The starting design is an antibody Fv against autophagy-related protein 8D from rice. Its heavy-chain loops reach across a strand and a neighboring helix of the target, while its light-chain loops rest against another helix.

The target sequence is: MKPRPFKEEFTLEERAKESAAMIASYPDRIPVIVEKFSRSNLPEMEKRKYLVPCNMPVGQFIFILRSRLHLSPGTALFVFVNNTLPQTAQLMGSVYESYKDEGDGFLYLCYSSEKTFG

The starting design is: VH: QVQLVQSGAEVKKPGASVKVSCKGSGYDFILYHIHWVRQAPGQRLEWIGEITPFGSYIKYNQKFKGRVTLTVDISASTAYMELSSLRSEDTAVYYCARQNYFELELPFDIWGQGTLVTVSS VL: DVVMTQSPLSLPVTPGEPASISCRSSQSLVASPGFIVLNWYLQKPGQSPQLLIYGVSNRFSGVPDRFSGSGSGTDFTLKISRVEAEDVGVYYCMQVLQGTFTFGQGTKVEIK

Folding the sequences together gives this model.
């Protein structure tokens, strides 16, 4: 069963208060929502809310997501922010500052087995 | 069996250093931060710091900054805490504990058995 | 720094009777309805600490329902509805603010 998108399940006020509380507890981390973009053969993420160290490279976070999903080495995983693929060497804190939702303070990522082009 | 297994007790003189190991098993080591916490006799639990399994993020309690070094050997699923310039006040049981990236309300769901470090003059 | 103050520090109890432990934070914890880090740990004699309650009121897996947590702002409470012999040990509250984890002094629960 596919969960409702986080933005549809919670009001803007609820999301904004939650991200602010998360940052107050963990100011060196960024609040991230990770959701499946496609219904390809990738497993569903059991939990979608993360608090990621701001100096973690994107590539390391993707490696963590692969482990969380129990993916074999040959299984493709693509992680998108705002319909683009961030570079694996870019820091998660930099991605957050560029792409965070200004209204609720969360960074939204989605994952897919296939590249998506507009 | 999910567990954190620490190295054995140590006796040190003032001014020396100690390095405690913490080996994780029975779970995906890369999914958890490793935290270090100590307890001196009759004292409260005191947080020392944390490290990611990749070693890319480290945070120290300011009280220990400059004397503590946290490292990880990811291939051995083992974290290390080194405390230098030991004083008698550093006599304590030192614990490692884990924290998951996505279960943020559950810091320290699993603890190591503790390592007694005795600093005697 | 945030100071966590527990009371009482020593709590002798009769088996089968209730117990209550207070934890007060020197600063109000920044929280939302869905996020607060305020946890309770039990350290039984000769053992490492174990997680009991997380997020103020949620029992960790395997924790009996005689344990309950409550509170908000600066004031938090752990209750044991009927103390059993296996409940003896030192109870700690813990919070995180500004990336720093702090524990209360501990409350030693022991049988009279």
């Amino acid at each position: 069963m596919k969960p409702r998108p986080f933005k549809e399940e919670f009001t803007l006020e609820e999301r904004a208060k939650e991200s602010a509380a998360m940052i107050a507890s963990y100011p060196d981390r960024i609040p991230v929502i990770v959701e499946k973009f496609s219904r390809s053969n990738l497993p569903e993420m059991e939990k979608r809310k993360y608090l990621v160290p701001c100096n973690m490279p994107v590539g390391q976070f993707i490696f963590i997501l692969r482990s969380r999903l129990h993916l074999s080495p040959g299984t493709a995983l693509f992680v998108f922010v705002n319909n683009t693929l961030p570079q694996t060497a870019q820091l998660m804190g930099s991605v957050y500052e560029s792409y965070k939702d200004e209204g609720d303070g969360f960074l939204y990522l989605c994952y897919s087995s296939e590249k998506t082009f507009g | 069996q999910v567990q954190l297994v620490q190295s054995g007790a140590e006796v040190k003189k003032p001014g020396a250093s100690v390095k405690v190991s913490c080996k994780g098993s029975g779970y995906d080591f890369i999914l958890y931060h490793i935290h270090w916490v100590r307890q001196a006799p009759g004292q409260r639990l005191e947080w020392i710091g944390e490290i990611t399994p990749f070693g890319s993020y480290i945070k120290y309690n300011q009280k220990f900054k400059g004397r503590v070094t946290l490292t990880v050997d990811i291939s051995a699923s083992t974290a290390y805490m080194e405390l230098s310039s030991l004083r008698s006040e550093d006599t304590a049981v030192y614990y490692c504990a884990r924290q998951n990236y996505f279960e943020l309300e559950l810091p320290f769901d699993i603890w190591g058995q503790g390592t007694l470090v005795t600093v005697s003059s | 720094d945030v100071v966590m103050t527990q009371s009482p520090l020593s709590l002798p109890v009769t088996p089968g009777e209730p117990a209550s432990i207070s934890c007060r934070s020197s600063q109000s914890l920044v929280a939302s309805p869905g996020f607060i880090v305020l946890n309770w740990y039990l350290q039984k004699p000769g053992q490492s600490p174990q997680l009991l309650i997380y997020g103020v009121s949620n029992r960790f897996s395997g924790v009996p329902d005689r344990f309950s947590g409550s509170g908000s702002g600066t004031d938090f409470t752990l209750k044991i509805s009927r103390v059993e012999a296996e409940d003896v040990g030192v109870y700690y509250c813990m919070q995180v603010l500004q990336g720093t984890f702090t524990f209360g002094q501990g409350t030693k629960v022991e049988i009279k």

Residues are numbered sequentially along each chain, not by an antibody scheme. All structures and outcomes here are computed, and none has been checked by experiment.

## Trading aromatic rings

What happens with heavy-chain phenylalanine 102 to isoleucine, light-chain alanine 31 to tyrosine and light-chain phenylalanine 101 to isoleucine? Predicted binding is reduced relative to the start. Heavy-chain Ile102 keeps the same partners and light-chain Tyr31 only grazes the target, but light-chain Ile101 loses the ring's packing against target Tyr26, a plausible source of the decline.

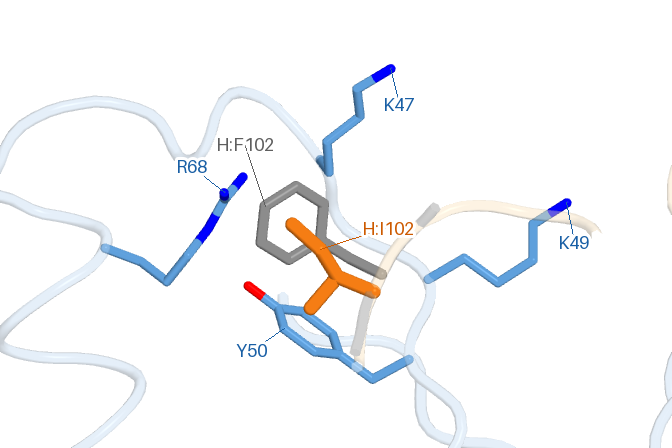
Heavy-chain phenylalanine 102 (gray) to isoleucine (orange), with target Lys47, Tyr50 and Arg68 in blue. In every panel, a dashed line is a polar contact in that particular model; the text counts only contacts that most of the models share.

## Small polar side chains

How does the design take heavy-chain histidine 33 to aspartate and serine 56 to asparagine, with light-chain valine 96 to threonine? It ranks far lower than the start. The original residues hydrogen-bond to target Arg29, Asn55, Gln60 and Ser25. The mutant cannot be placed reliably on the target, so contacts cannot explain the drop.

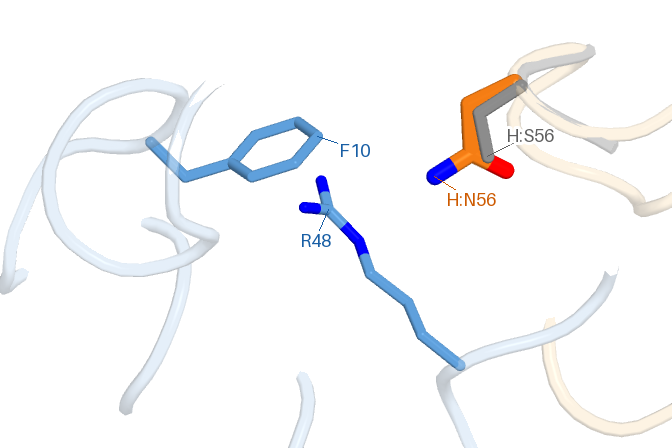
Heavy-chain serine 56 to asparagine, with the old binder overlaid on the new pose near target Phe10 and Arg48.

## A branch at the rim

Does light-chain alanine 31 to isoleucine matter alone? Predicted binding is essentially unchanged, and the start remains the running best. Alanine skims target Ala21, and isoleucine only skims target Lys17.

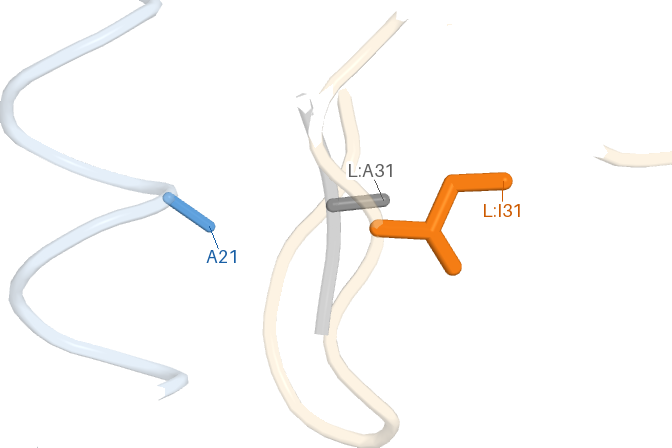
Light-chain alanine 31 to isoleucine, beside target Ala21.

## Across the heavy-chain loops

What about heavy-chain isoleucine 30 to serine, histidine 33 to glutamate and phenylalanine 102 to methionine? This mutant ranks about level with the start and is set aside. Heavy-chain Glu33 turns a hydrogen bond with target Arg29 into a salt bridge. Lost packing may offset that: heavy-chain Ser30 no longer rests on target Phe63 and Ser67, and heavy-chain Met102 misses target Lys47.

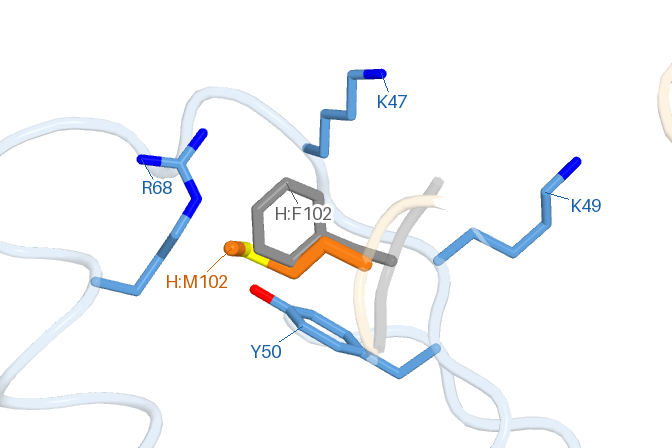
Heavy-chain phenylalanine 102 to methionine, near target Lys47, Tyr50 and Arg68.

## An acid and a hydroxyl

What comes of heavy-chain leucine 31 to glutamate and phenylalanine 102 to serine, plus light-chain alanine 31 to isoleucine? Predicted affinity increases slightly, making this the running best.

Target Arg68, previously against leucine and phenylalanine, now forms a salt bridge with heavy-chain Glu31 and hydrogen bonds with heavy-chain Ser102 and Asn100. The glutamate also bonds to target Ser67, and light-chain Ile31 settles against target Ala21. Polar partners probably suit the charged arginine, though no single substitution can be credited.

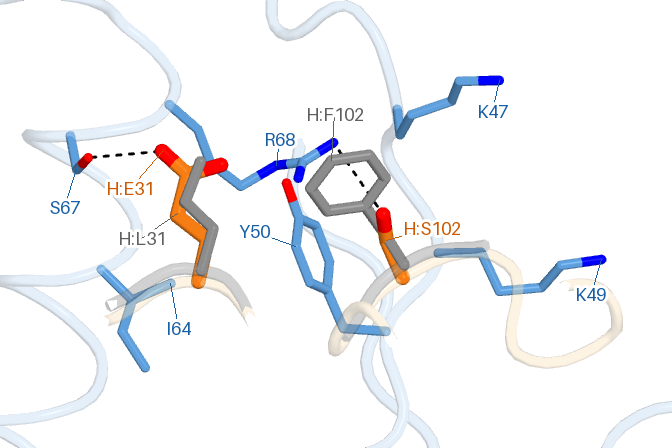
Heavy-chain phenylalanine 102 to serine and leucine 31 to glutamate, with target Tyr50, Ser67 and Arg68.

## Proline in a loop

Where does heavy-chain leucine 104 to proline lead? Predicted binding is improved, and the substitution joins the running best. Both residues lie against target Tyr26 and Leu51 and hydrogen-bond to that tyrosine through the backbone, so contacts do not explain the gain. Proline restricts backbone motion and may hold the loop in a suitable shape.

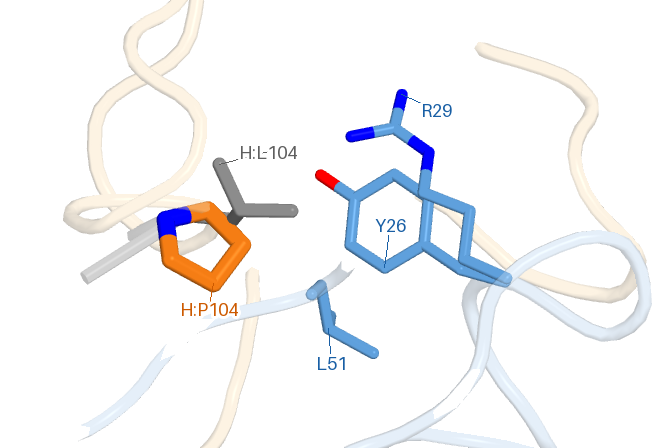
Heavy-chain leucine 104 to proline, with target Tyr26, Arg29 and Leu51.

## Moving amides and hydroxyls

How do heavy-chain serine 56 to asparagine, asparagine 100 to tyrosine and tyrosine 101 to phenylalanine fare? Together they score slightly below the running best. Heavy-chain positions 56 and 101 keep their contacts, but Tyr100 gives up asparagine's hydrogen bond to target Arg68 and finds no lasting partner, which may account for the dip.

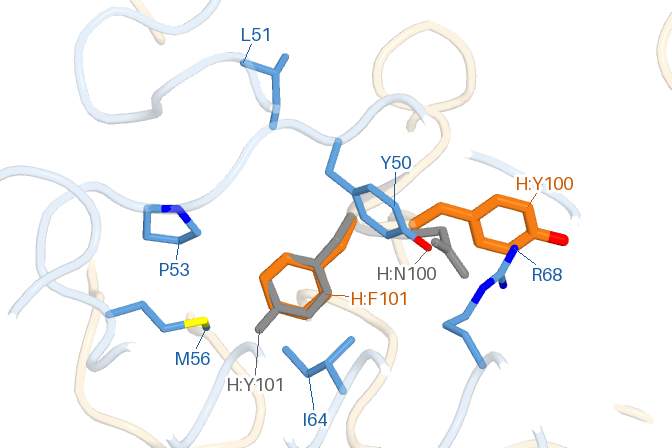
Heavy-chain tyrosine 101 to phenylalanine and asparagine 100 to tyrosine, with target Leu51, Pro53, Ile64 and Arg68.

## From acid to amide

What does heavy-chain aspartate 28 to asparagine do? Predicted affinity stays about the same, so aspartate remains. A glancing contact with target Ser67 becomes a hydrogen bond, perhaps worth little because water can serve as well at the edge of an interface.

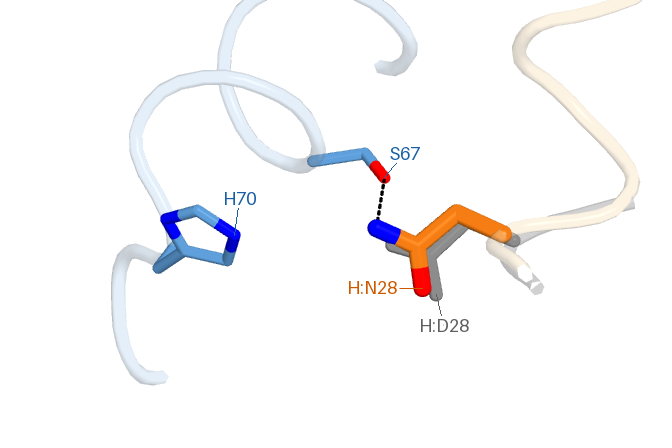
Heavy-chain aspartate 28 to asparagine, near target Ser67 and His70.

## A side chain for glycine

And light-chain glycine 99 to methionine? It is computed to be slightly unfavorable. The backbone hydrogen bond with target Ser25 survives, and methionine adds packing against target Tyr26 and Pro27. However, heavy-chain Pro104 stops packing against that tyrosine, suggesting competition for space.

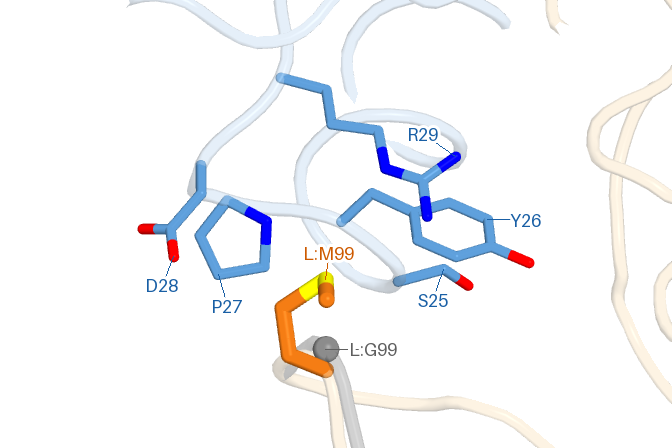
Light-chain glycine 99 to methionine, beside target Ser25, Tyr26 and Pro27.

## Charges on both chains

What follows from heavy-chain phenylalanine 54 to aspartate and serine 102 to arginine, with light-chain valine 30 to aspartate? The mutant scores far below the running best. Heavy-chain Asp54 loses target Phe63 and Ile64, and light-chain Asp30 loses target Ala21 and Ala24, all nonpolar partners ill suited to an acid. Heavy-chain Arg102 puts positive charge beside target Arg68, whose salt bridge to heavy-chain Glu31 disappears. Each could contribute.

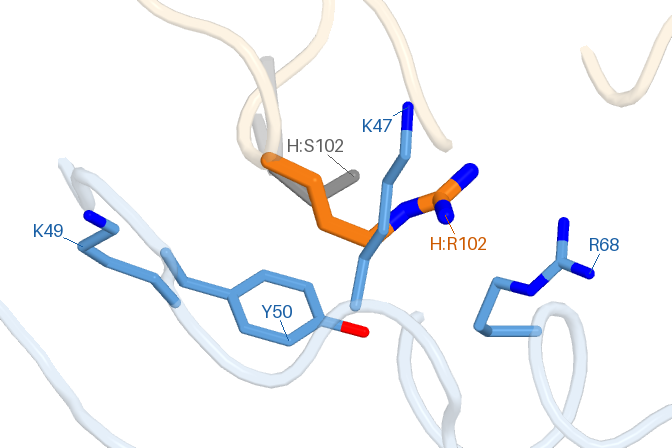
Heavy-chain serine 102 to arginine, with target Lys47, Tyr50 and Arg68.

## From ring to methyl

What is the effect of heavy-chain phenylalanine 54 to alanine? Predicted affinity decreases slightly. The ring covers target Gln60, Phe63 and Ile64, whereas alanine hardly reaches Gln60. So small a cost suggests that losing the ring is not the whole explanation for the previous mutant.

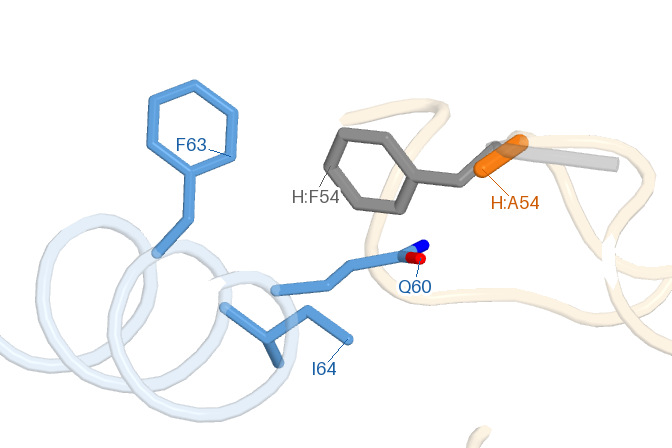
Heavy-chain phenylalanine 54 to alanine, facing target Gln60, Phe63 and Ile64.

## Aromatics and a glutamate

Where do heavy-chain tyrosine 101 to phenylalanine and serine 102 to glutamate, plus light-chain phenylalanine 35 to isoleucine, leave the design? It ranks lower than the running best. Heavy-chain Phe101 keeps tyrosine's contacts, and heavy-chain Glu102 replaces a hydrogen bond to target Arg68 with a salt bridge, though heavy-chain Asn100 loses its bond there. The likelier cost is light-chain Ile35, which gives up the ring's hold on target Ala21, Met22 and Tyr26.

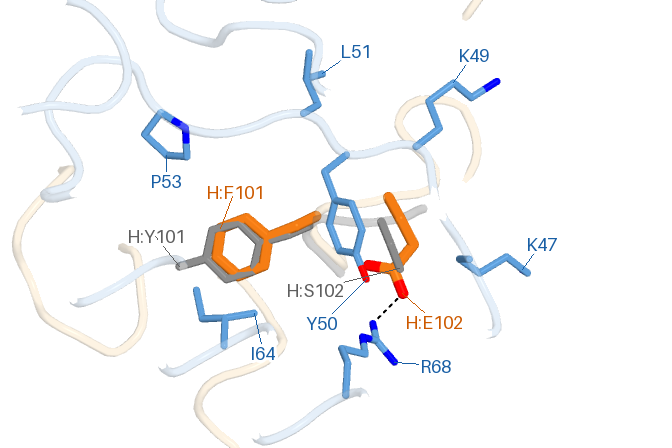
Heavy-chain tyrosine 101 to phenylalanine and serine 102 to glutamate, with target Tyr50, Leu51, Pro53 and Arg68.

## Redistributing bulk

How about heavy-chain histidine 33 to tyrosine and phenylalanine 54 to isoleucine, with light-chain leucine 97 to histidine? Predicted binding is slightly improved, and all three enter the running best.

Heavy-chain Tyr33 keeps histidine's contact with target Pro53, lies against target Arg29, and hydrogen-bonds to both that arginine and the backbone of target Leu51. This may outweigh the losses: heavy-chain Ile54 retains target Gln60 and Ile64 but not Phe63, and light-chain His97 loosens from target Ala24.

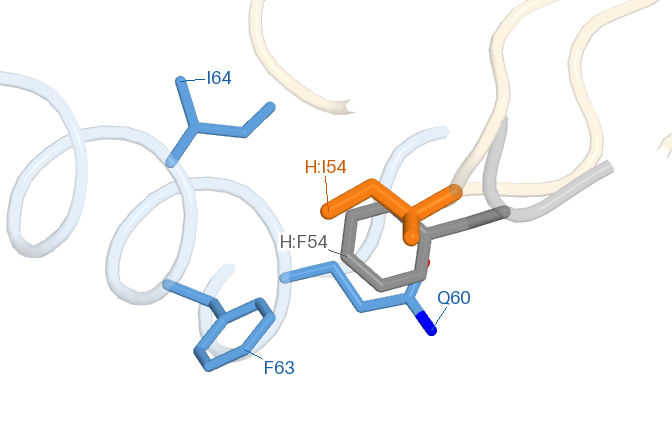
Heavy-chain phenylalanine 54 to isoleucine, facing target Gln60, Phe63 and Ile64.

## Shifting polar groups

What results from heavy-chain aspartate 28 to asparagine and tyrosine 33 to phenylalanine, with light-chain histidine 97 to leucine? Predicted binding is about unchanged, and the running best stands. Lacking the hydroxyl, heavy-chain Phe33 keeps its packing but loses its hydrogen bonds. In possible compensation, heavy-chain Asn28 bonds to target Ser67 and light-chain Leu97 regains target Ala24.

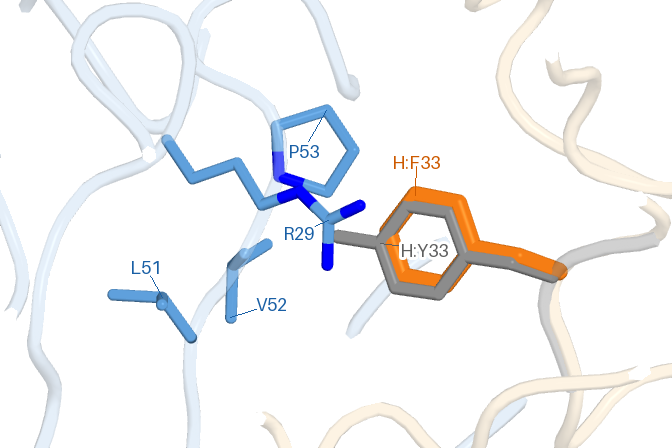
Heavy-chain tyrosine 33 to phenylalanine, with target Arg29, Leu51 and Pro53.

## Methionines and a tyrosine

How does the design respond to heavy-chain isoleucine 30 to methionine and tyrosine 101 to methionine, plus light-chain serine 32 to tyrosine? The combination is computed to be unfavorable. Heavy-chain Met101 keeps the backbone bond to target Leu51 and contact with Ile64, but loses target Pro53 and Met56, which a broad ring probably covers better. Heavy-chain Met30 and Glu31 both lose target Ser67. New packing of light-chain Tyr32 against target Lys17 and Ala20 apparently cannot compensate.

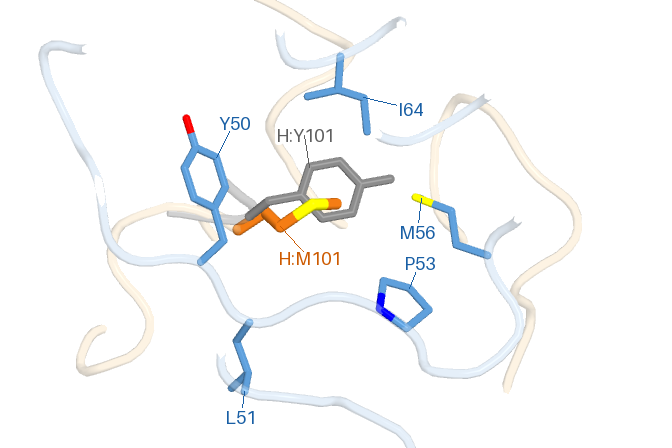
Heavy-chain tyrosine 101 to methionine, with target Leu51, Pro53, Met56 and Ile64.

## What the target asks of a binder

The best design carries heavy-chain Glu31, Tyr33, Ile54, Ser102 and Pro104, with light-chain Ile31 and His97. It ranks far higher than the start, and its interface is predicted with confidence.

Its sequence is: VH: QVQLVQSGAEVKKPGASVKVSCKGSGYDFIEYYIHWVRQAPGQRLEWIGEITPIGSYIKYNQKFKGRVTLTVDISASTAYMELSSLRSEDTAVYYCARQNYSEPELPFDIWGQGTLVTVSS VL: DVVMTQSPLSLPVTPGEPASISCRSSQSLVISPGFIVLNWYLQKPGQSPQLLIYGVSNRFSGVPDRFSGSGSGTDFTLKISRVEAEDVGVYYCMQVHQGTFTFGQGTKVEIK

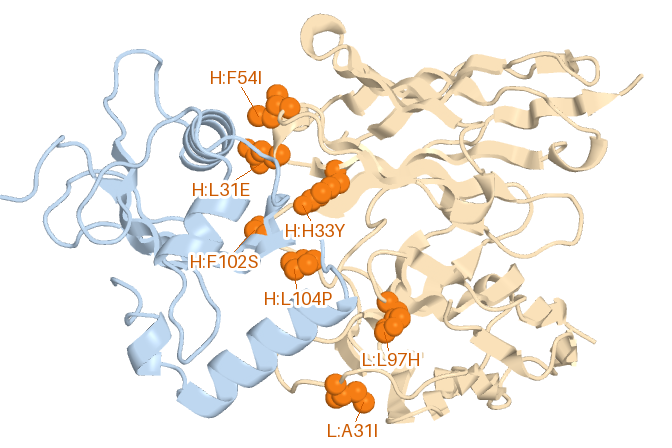
The final complex, with the target pale blue, the binder pale orange and side chains that differ from the start as orange spheres.

Around target Arg68, the predictions favor acidic and small polar partners, here heavy-chain Glu31, Asn100 and Ser102. Target Arg29 is met by heavy-chain Tyr33, Glu50 and Gln99, while heavy-chain Lys59 and Glu103 pair with target Asp28 and Lys47, respectively.

On the nonpolar surfaces, they favor an aromatic ring at heavy-chain 101 over target Pro53, Met56 and Ile64, a sizeable hydrophobic residue at heavy-chain 54, and proline at heavy-chain 104. Light-chain Phe35 and Phe101 appear to suit target Tyr26, with light-chain 99 left as glycine. Of these preferences, only those at heavy-chain 54 and 104 and light-chain 99 rest on single substitutions.

The predictions argue against positive charge beside target Arg68, acids on the hydrophobic patches, and removing the light-chain rings around target Tyr26. An extra contact at the rim does not by itself raise predicted affinity.